The target was a MarR family transcriptional regulator from Burkholderiales, and the binder was a 124-residue nanobody.

Target sequence: MKEAFIRFLNLKNTLAIKADWLDLTSMQLLEICMVRSDAGQRLTITEAMGLTHVASPATIHRKLFQLLDAGYVTFEYESNNRRTKYLTPTAKSDEHFAKLGTLLLQSAT
Starting binder sequence: QVQLQESGGGLVQTGGSLRLSCKASGRTSGILSIAWSRQAPGKQREFVASIFFDDNGTYYSGSVKGRFTVSRDNAKETVYLQMNDLKPEDSAVYYCAAYAEEEEYGEIKYLEYWGRGTQVTVSS

Predicted complex (target, then binder):
């Protein structure tokens, strides 16, 4: 199993060099957004700023706007609560992680 | 406590220009960024543009890049949104929001303040 994962890491690193990749912190935040969205529990901006193991709140705030500017996420508001903003991955993010998923399958053989 | 007041909305023809203002007052020293959002009838509110106060770095949604410019007048605590090449789909209520760091009793909090909005209508 270790060899398959090493193959995946090599393929992933090649993809990262080629892609519209921002930085490690931004992509880590995007991964968290993707996992939460898949679980039906989208990450809010307030929750993201509380991820102090990732970065300071001020740094996270800027990275979220960088992700939005690069087209990886949108801010979606709760219809009856204008203060709650959800981070919703875009089609660009779906495409990025679909490529990673393909690489993962290739590495398993 | 931060208060925000938008101004500069109105009626304009397709291809025209408007400049919106967002004036911040109150305890403004902790503001990290000011962002513009918009909401058309029957649609969700969407991000438009933002400016960060530490370096004046700017960020835009894909739908407005190249047409809109956000800027800041530090002396007046005012952020502007210059909107050029306006289209009917830009018609919305435009809101500014301030994201602020505030200290209370030795505890740092991150708060968001919203303005009341200004109407922009772009005619065909």
């Amino acid at each position: 199993m270790k060899e398959a994962f090493i193959r995946f890491l090599n393929l992933k690193n090649t993809l990262a060099i080629k892609a519209d990749w921002l930085d490690l912190t931004s992509m880590q935040l995007l991964e968290i957004c993707m996992v939460r969205s898949d679980a039906g529990q989208r990450l809010t901006i307030t929750e993201a700023m509380g991820l102090t193991h990732v970065a300071s709140p001020a740094t996270i705030h800027r990275k979220l706007f960088q992700l939005l500017d690069a087209g990886y996420v949108t801010f979606e508001y709760e219809s009856n609560n204008r203060r709650t903003k959800y981070l919703t991955p875009t089609a660009k993010s779906d495409e990025h992680f679909a490529k990673l998923g393909t690489l993962l399958l290739q590495s398993a053989t | 406590q931060v208060q925000l007041q938008e101004s500069g909305g109105g009626l304009v023809q397709t291809g025209g220009s408007l400049r919106l203002s967002c004036k911040a007052s109150g305890r403004t020293s902790g503001i990290l960024s000011i962002a513009w959002s918009r909401q058309a009838p029957g649609k969700q509110r969407e991000f438009v543009a933002s400016i960060f106060f530490d370096d004046n770095g700017t960020y835009y949604s894909g739908s407005v890049k190249g047409r809109f410019t956000v800027s800041r007048d530090n002396a007046k605590e005012t952020v502007y949104l210059q909107m050029n090449d306006l289209k009917p789909e830009d018609s919305a209520v435009y809101y500014c929001a301030a994201y602020a760091e505030e200290e209370e009793y030795g505890e740092i909090k991150y708060l968001e303040y919203w303005g009341r909005g200004t109407q922009v209508t772009v005619s065909s």

Every structure and every binding outcome reported here was estimated by computation, and none has been measured. Residues are numbered sequentially along each chain as shown, not by an antibody numbering scheme.

Trial 1 tested Y110D in CDR3 of the starting binder, which served as the first working design. Y110 had packed against the target's M49 and P57. According to the structural model, Y110D decreased binding to the target, and by a wide margin, so the working design was unchanged. The variant's placement was not predicted with confidence, so no new contacts could be read. A likely reason is that a small, charged aspartate was a poor replacement for an aromatic ring resting on two nonpolar side chains.

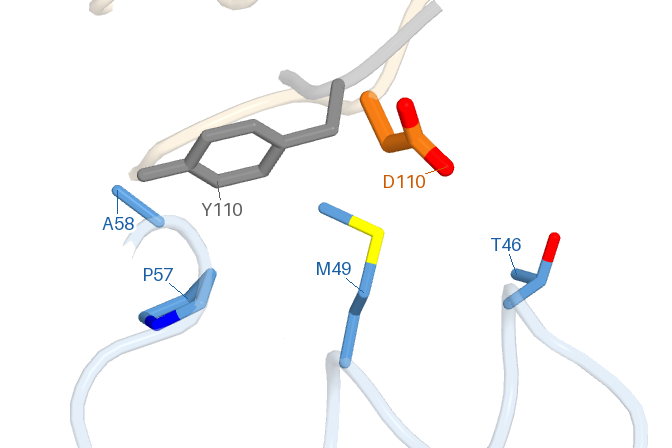
Y110D laid onto the earlier design's pose, near the target's M49 and P57, with the old side chain in gray, the new one in orange and the target's residues in blue. In every panel, a dashed line is a polar contact in that particular model; the discussion ignores those that don't recur across predictions.

Trial 2 tested Y99V, also in CDR3. Y99 had packed on the target's H61 and F65 and formed a hydrogen bond with K85. Honestly, the Y99V mutant looked like a step backward in the prediction, and the change was not kept. The model gave no dependable position for V99. Valine is much smaller than tyrosine and cannot form a side-chain hydrogen bond, so it probably covered less of this surface.

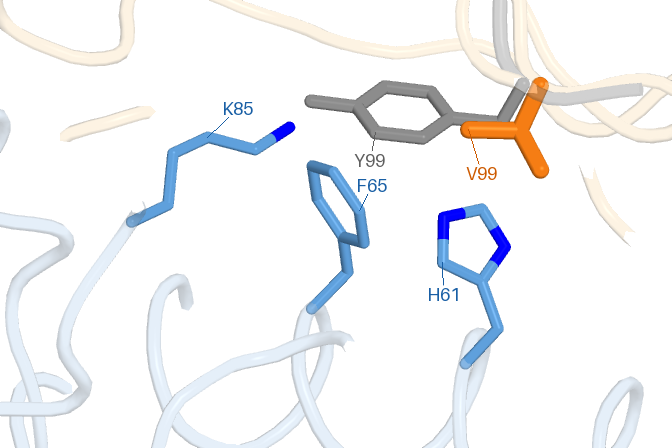
Close-up of Y99V beside the target's H61, F65 and K85.

Trial 3 combined two CDR2 changes, D55F + Y59S. D55 had formed a salt bridge with the target's R62. Y59 had formed a hydrogen bond with the same arginine while packing on F65, Q66 and D69. For the binder carrying D55F + Y59S, the predicted association with the target was strongly disfavored relative to the working design, which stayed in place. Neither new residue was placed reliably. The pair removed a negative charge facing R62 and a large aromatic side chain, either of which could have hurt; the trial could not separate them.

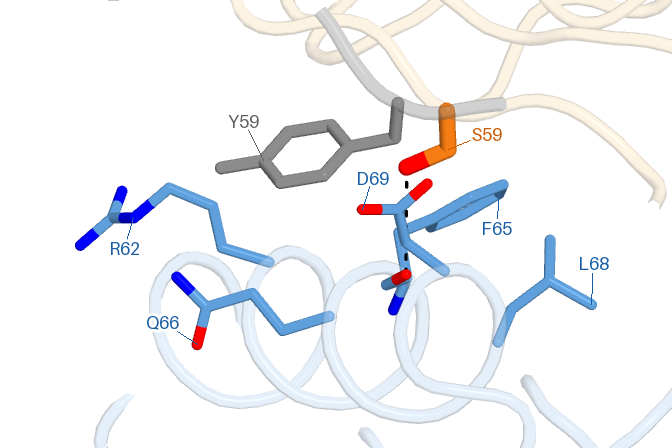
Close-up of Y59S, one of the two changes, near the target's R62, F65, Q66 and D69.

Trial 4 tested S33D in CDR1. S33 had formed a hydrogen bond with the target's H61. According to the structural model, S33D increased binding to the target, and the variant became the working design. D33 kept the hydrogen bond to H61, so the listed contact was the same before and after. One plausible inference is that a negatively charged partner suited a histidine, which can carry a positive charge.

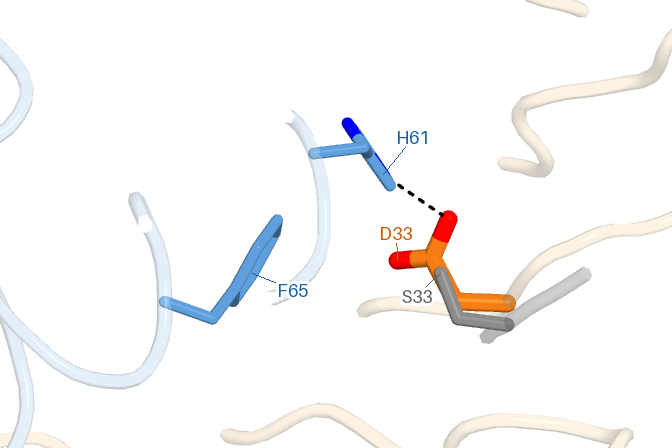
Close-up of S33D beside the target's H61 and F65.

Trial 5 combined F53W in CDR2 with Y99F in CDR3. F53 had no steady contact with the target. In the new working design, Y99 was modelled somewhat differently than at the start: it packed on the target's M49 and H61 and formed a hydrogen bond with T46. Honestly, the F53W + Y99F mutant looked like an improvement by prediction, and both changes were carried forward. F99 kept its packing on M49 and H61 but gave up the hydrogen bond, while W53 still had no steady contact. The hydroxyl of Y99 was apparently dispensable in this setting, though the gain could not be assigned to either change.

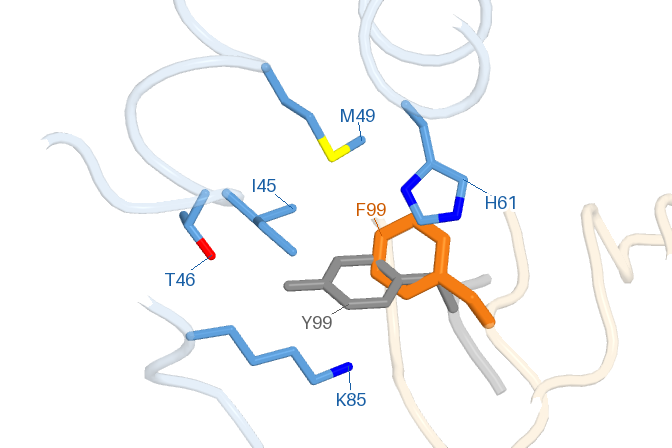
Close-up of Y99F near the target's T46, M49 and H61.

Trial 6 tested Y59L in CDR2. Y59 still formed its hydrogen bond with the target's R62 and packed on F65, Q66 and D69. For the binder carrying Y59L, the association with the target was predicted to be far weaker than for the working design, which was retained. L59 had no trustworthy placement. Leucine is nonpolar like the tyrosine ring, but it is not aromatic and cannot form the hydrogen bond, which may be why it was a poor substitute.

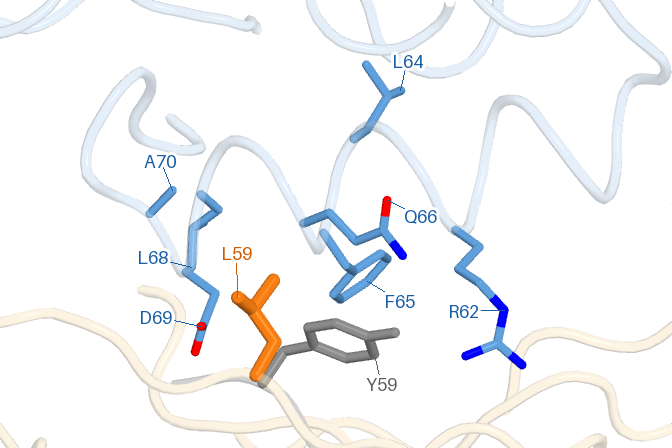
Y59L laid onto the earlier design's pose, near the target's R62, F65, Q66 and D69.

Trial 7 tested D54P in CDR2. D54 had formed a salt bridge with the target's R62. According to the structural model, D54P greatly decreased binding to the target, and it was discarded. The pose of the variant was too uncertain to interpret contact by contact. Proline has no charge to offer an arginine, so loss of the salt bridge is the simplest explanation.

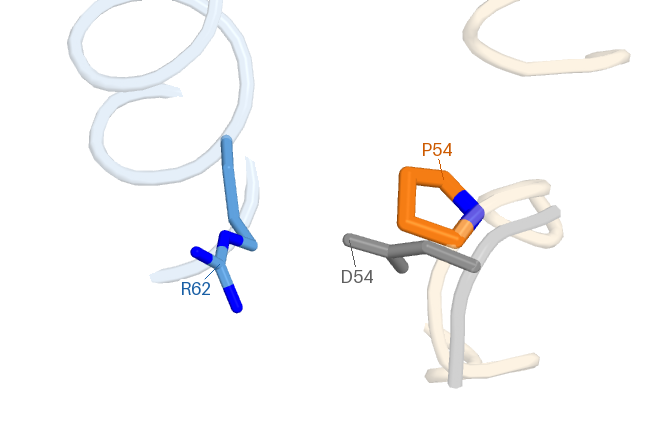
Close-up of D54P beside the target's R62.

Trial 8 tested F52M in CDR2. F52 had packed on the target's H61, R62 and F65. Honestly, the F52M mutant looked like a step backward in the computed ranking, and F52 was kept. M52 still packed on H61 and F65 but no longer on R62, and the neighboring Y59 lost its hydrogen bond to R62. D33 gained packing on H61 and F65, which evidently did not compensate. Methionine is nonpolar but not aromatic, so it may have been a weaker match for this mixed surface.

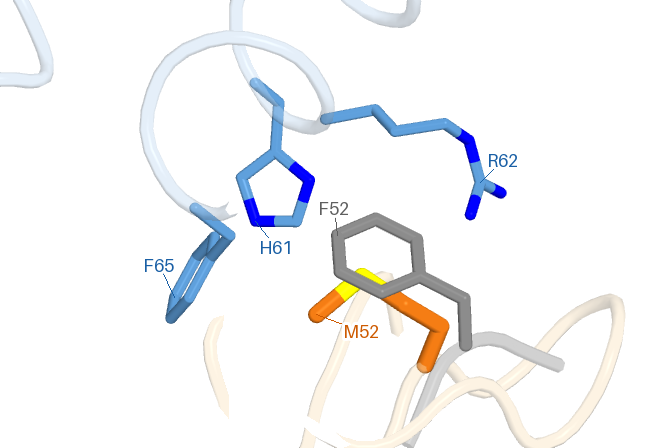
Close-up of F52M near the target's H61, R62 and F65.

Trial 9 combined F52V + Y59L, both in CDR2. F52 had packed on the target's H61, R62 and F65, and Y59 had contacted R62, F65, Q66 and D69. For the binder carrying F52V + Y59L, the association with the target was predicted to be heavily disfavored relative to the working design, which did not change. Neither V52 nor L59 could be positioned with confidence. Two aromatic side chains were lost at once, and Y59L alone had already given a large predicted loss, so the share due to F52V remained unknown.

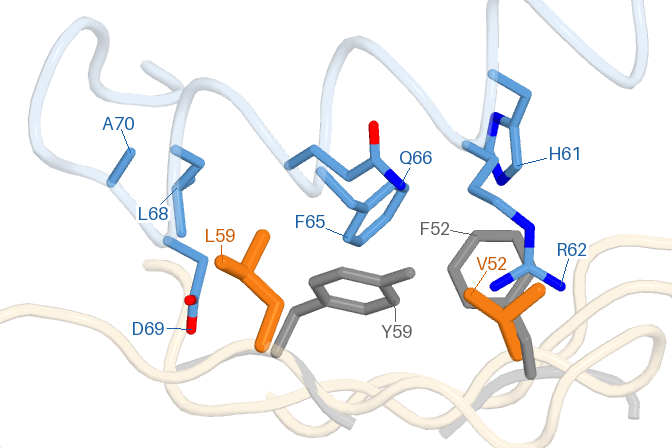
F52V + Y59L laid onto the earlier design's pose, near the target's H61, R62, F65, Q66 and D69.

Trial 10 combined D54N + T58I in CDR2. D54 had formed the salt bridge with the target's R62, and T58 had made only marginal contact with D69. According to the structural model, D54N + T58I decreased binding to the target, so neither change was adopted. N54 formed a hydrogen bond with R62 in place of the salt bridge, I58 stayed at the edge of D69, and Y59 added packing on R62. The likeliest reason was the lost negative charge opposite an arginine, although a contribution from T58I could not be excluded.

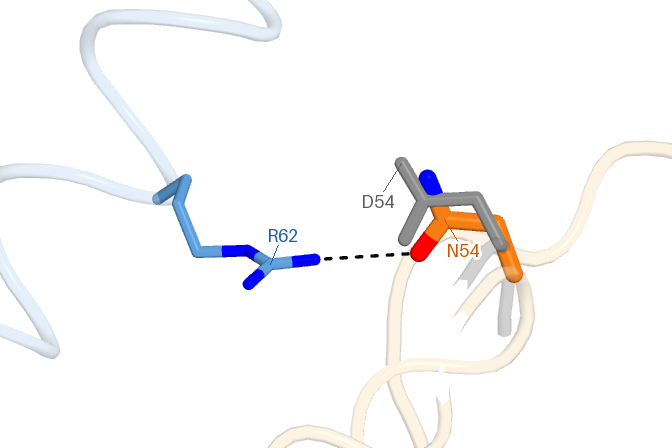
Close-up of D54N beside the target's R62.

Trial 11 combined E104D + L111D in CDR3. Neither E104 nor L111 had a steady contact with the target. Honestly, the E104D + L111D mutant looked like an improvement in the model, and it became the working design. D104 still had no steady contact, and D111 came only marginally close to the target's R83. A negative charge near that arginine might have helped, but the contact was slight and the two changes were not tested apart.

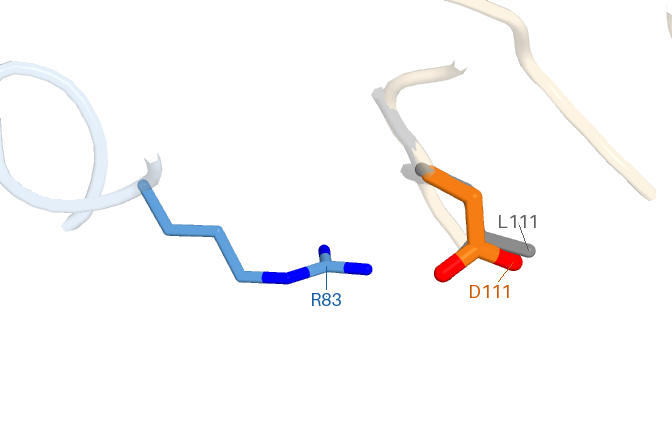
Close-up of L111D near the target's R83.

Trial 12 combined F52W + Y59H in CDR2. F52 had packed on the target's H61, R62 and F65; Y59 had formed its hydrogen bond with R62 and packed on F65, Q66 and D69. For the binder carrying F52W + Y59H, the association with the target was predicted to be much less favorable than for the working design, which was left as it was. No contacts could be assigned reliably to W52 or H59. Both replacements were aromatic but differed from the originals in size and polarity, and the pair did not show which one mattered more.

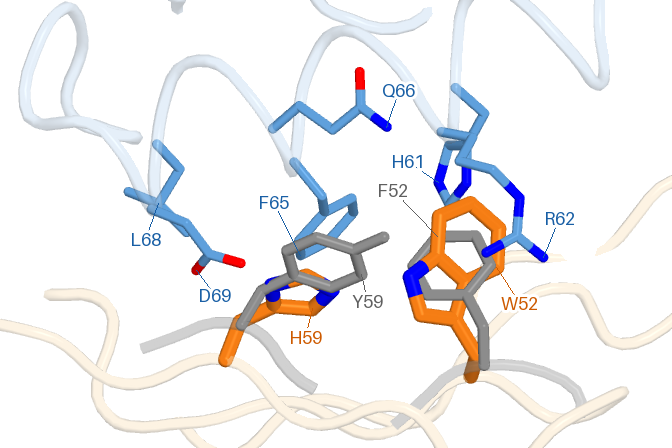
Close-up of F52W + Y59H near the target's H61, R62, F65, Q66 and D69.

Trial 13 tested Y59G in CDR2, removing the side chain that had contacted the target's R62, F65, Q66 and D69. According to the structural model, Y59G sharply decreased binding to the target, and Y59 was restored. G59 was left with only a slight contact to D69. The adjacent Y60 also lost the hydrogen bond that its backbone had made to D69, while D33 gained packing on H61. Glycine has no side chain with which to replace the tyrosine's contacts, which probably accounts for much of the loss.

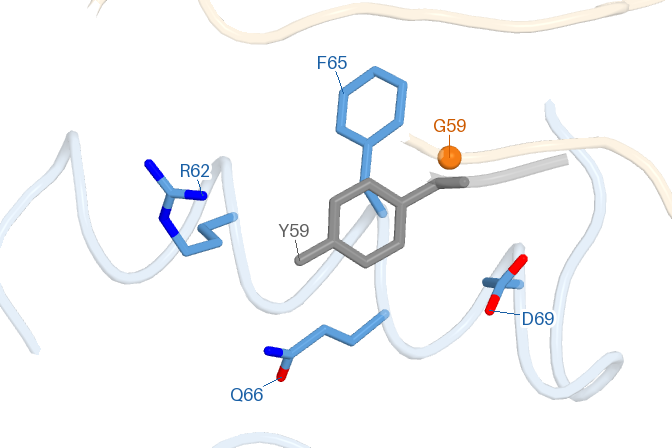
Close-up of Y59G near the target's R62, F65, Q66 and D69.

Trial 14 tested F99L in CDR3. F99 had packed on the target's M49 and H61. Honestly, the F99L mutant looked like a wash in the prediction, and the working design kept F99. L99 packed on the same two residues. A fairly large nonpolar side chain seemed to be enough here, whether or not it was aromatic.

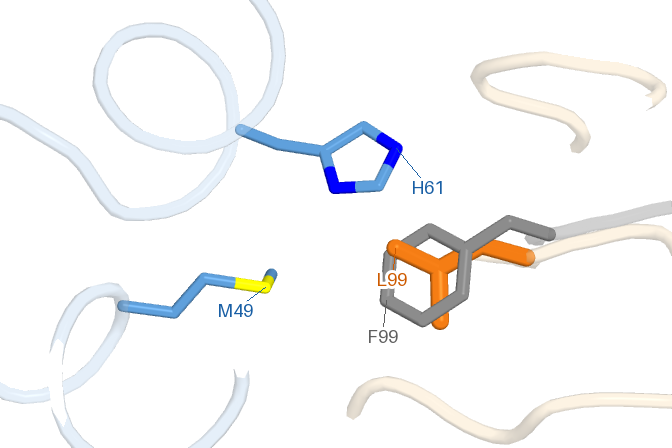
Close-up of F99L beside the target's M49 and H61.

Trial 15 tested L32D in CDR1. L32 had packed on the target's A58 and H61. For the binder carrying L32D, the association with the target was predicted to be far less favorable than for the working design, and the change was rejected. D32 lost the contact with A58 and kept only a faint one with H61, while Y59 gained packing on R62. A charged side chain was probably unsuited to a position that had made nonpolar contact with an alanine.

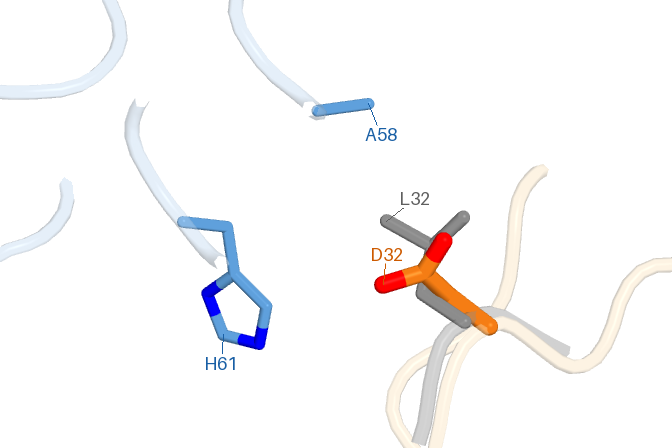
Close-up of L32D near the target's A58 and H61.

Trial 16 tested F52W in CDR2 on its own. F52 had packed on the target's H61, R62 and F65. According to the structural model, F52W decreased binding to the target by a large amount, and F52 stayed. Yet W52 packed on the same three residues, and Y59 gained packing on R62. The contacts therefore did not explain the result. Tryptophan's greater bulk may have been harder to accommodate, but that is only a possibility.

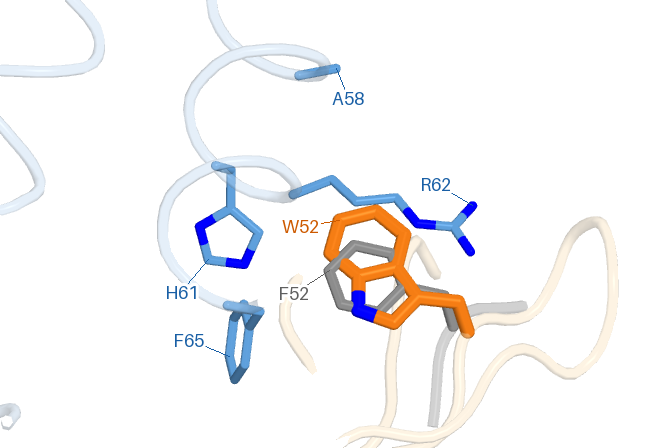
Close-up of F52W near the target's H61, R62 and F65.

Trial 17 combined T58F in CDR2 with Y110V in CDR3. T58 had made marginal contact with the target's D69, and Y110 had packed on M49 and P57. Honestly, the T58F + Y110V mutant looked like a step backward in the model, and both changes were dropped. V110 still packed on M49 and P57, and F99 gained packing on I45 and K85, as did D33 on H61. F58, however, had no steady contact, and hydrogen bonds were lost elsewhere: from Y59 to R62, and from both Y60 and K65 to D69. Those losses may explain the result, though not which change caused them.

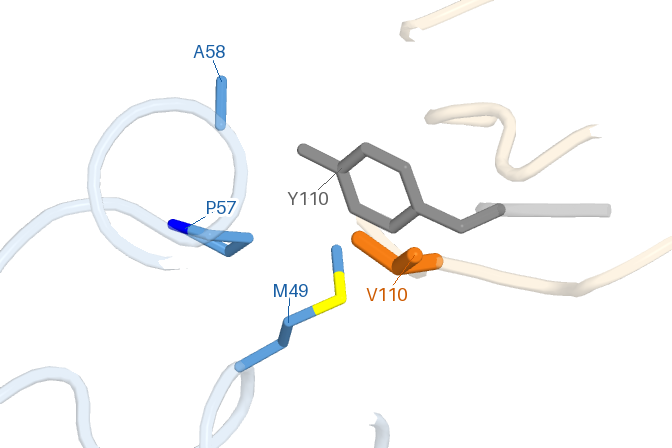
Close-up of Y110V beside the target's M49 and P57.

Trial 18 combined F52Y in CDR2 with Y110T in CDR3. F52 had packed on the target's H61, R62 and F65, and Y110 on M49 and P57. For the binder carrying F52Y + Y110T, the association with the target was predicted to be strongly disfavored relative to the working design, which was kept. Neither residue had a dependable modelled position. Both changes altered packing positions, one by adding a hydroxyl and the other by replacing a large ring with a small polar side chain, and their effects could not be separated.

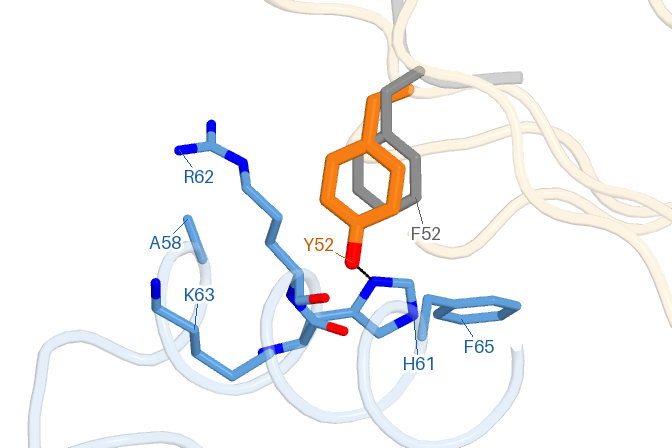
Close-up of F52Y near the target's H61, R62 and F65.

Trial 19 tested F52I in CDR2. F52 had packed on the target's H61, R62 and F65. According to the structural model, F52I greatly decreased binding to the target, so the working design kept F52. I52 was not placed with confidence. Isoleucine is nonpolar but lacks an aromatic ring, which may have made it a poor stand-in for phenylalanine.

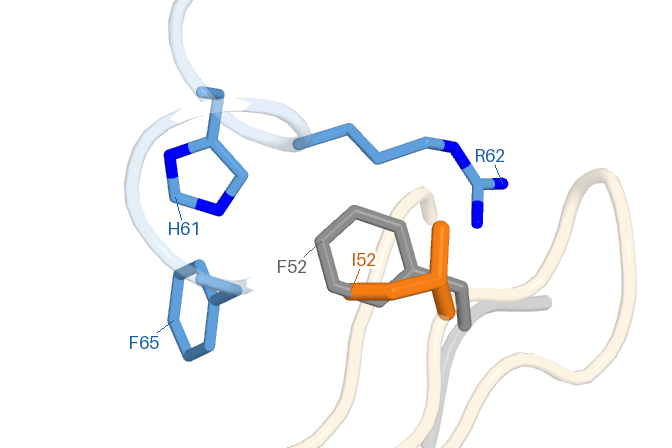
F52I laid onto the earlier design's pose, near the target's H61, R62 and F65.

The best design overall was the one reached in trial 11. It carried S33D, F53W, Y99F, E104D and L111D, and was predicted to bind far better than the starting binder. Its modelled interface was only moderately confident.

Final binder sequence: QVQLQESGGGLVQTGGSLRLSCKASGRTSGILDIAWSRQAPGKQREFVASIFWDDNGTYYSGSVKGRFTVSRDNAKETVYLQMNDLKPEDSAVYYCAAFAEEEDYGEIKYDEYWGRGTQVTVSS

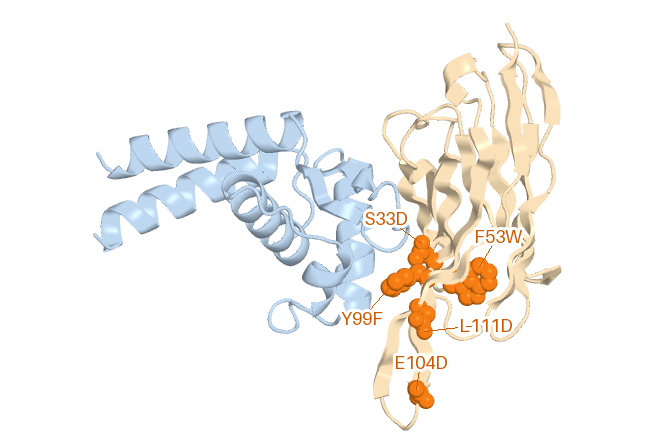
The whole final complex, with the target in pale blue, the binder in pale orange and the side chains that differ from the start shown as orange spheres.

The predictions favored a binder that meets this target with a nonpolar and aromatic core bordered by negative charge. In CDR2, F52 was central, packing on the target's H61, R62 and F65. Methionine, isoleucine and tryptophan were each predicted to be worse there on their own, so phenylalanine is the residue to keep; valine and tyrosine were tried only alongside other changes. Y59 was equally sensitive. Leucine and glycine each brought large predicted losses, which favors a side chain that can both pack on F65, Q66 and D69 and form a hydrogen bond with R62.

The target's R62 called for acidic partners. D54 and D55 both formed salt bridges with it, and replacing D54 with proline was predicted to be costly. Asparagine at 54 and phenylalanine at 55 also accompanied losses, but each came with a second change, so the evidence there is weaker. Aspartate at position 33, facing H61, was favored over serine.

Nonpolar contacts mattered in the other loops too. Position 32 favored leucine over aspartate. Position 99 accepted phenylalanine or leucine about equally, while valine had done worse in the starting binder. Position 110 favored tyrosine over aspartate; valine and threonine there were tested only in pairs that lost ground. The acidic changes at 104 and 111 helped as a pair, with no clear contact to explain why.

Some contacts were never tested by a change. K65 and the backbone of Y60 held the target's D69, E112 paired with K85, and F47 and W114 packed on nonpolar or aromatic parts of the surface. They are reasonable to preserve, but their importance is inferred from the model alone. R45 packed on Y77 yet sat near the like-charged R82, a possible weak point that was also left untested. Overall, the predictions advise against placing charge at 32 or 110, trimming or reshaping the rings at 52 and 59, or removing the acid at 54.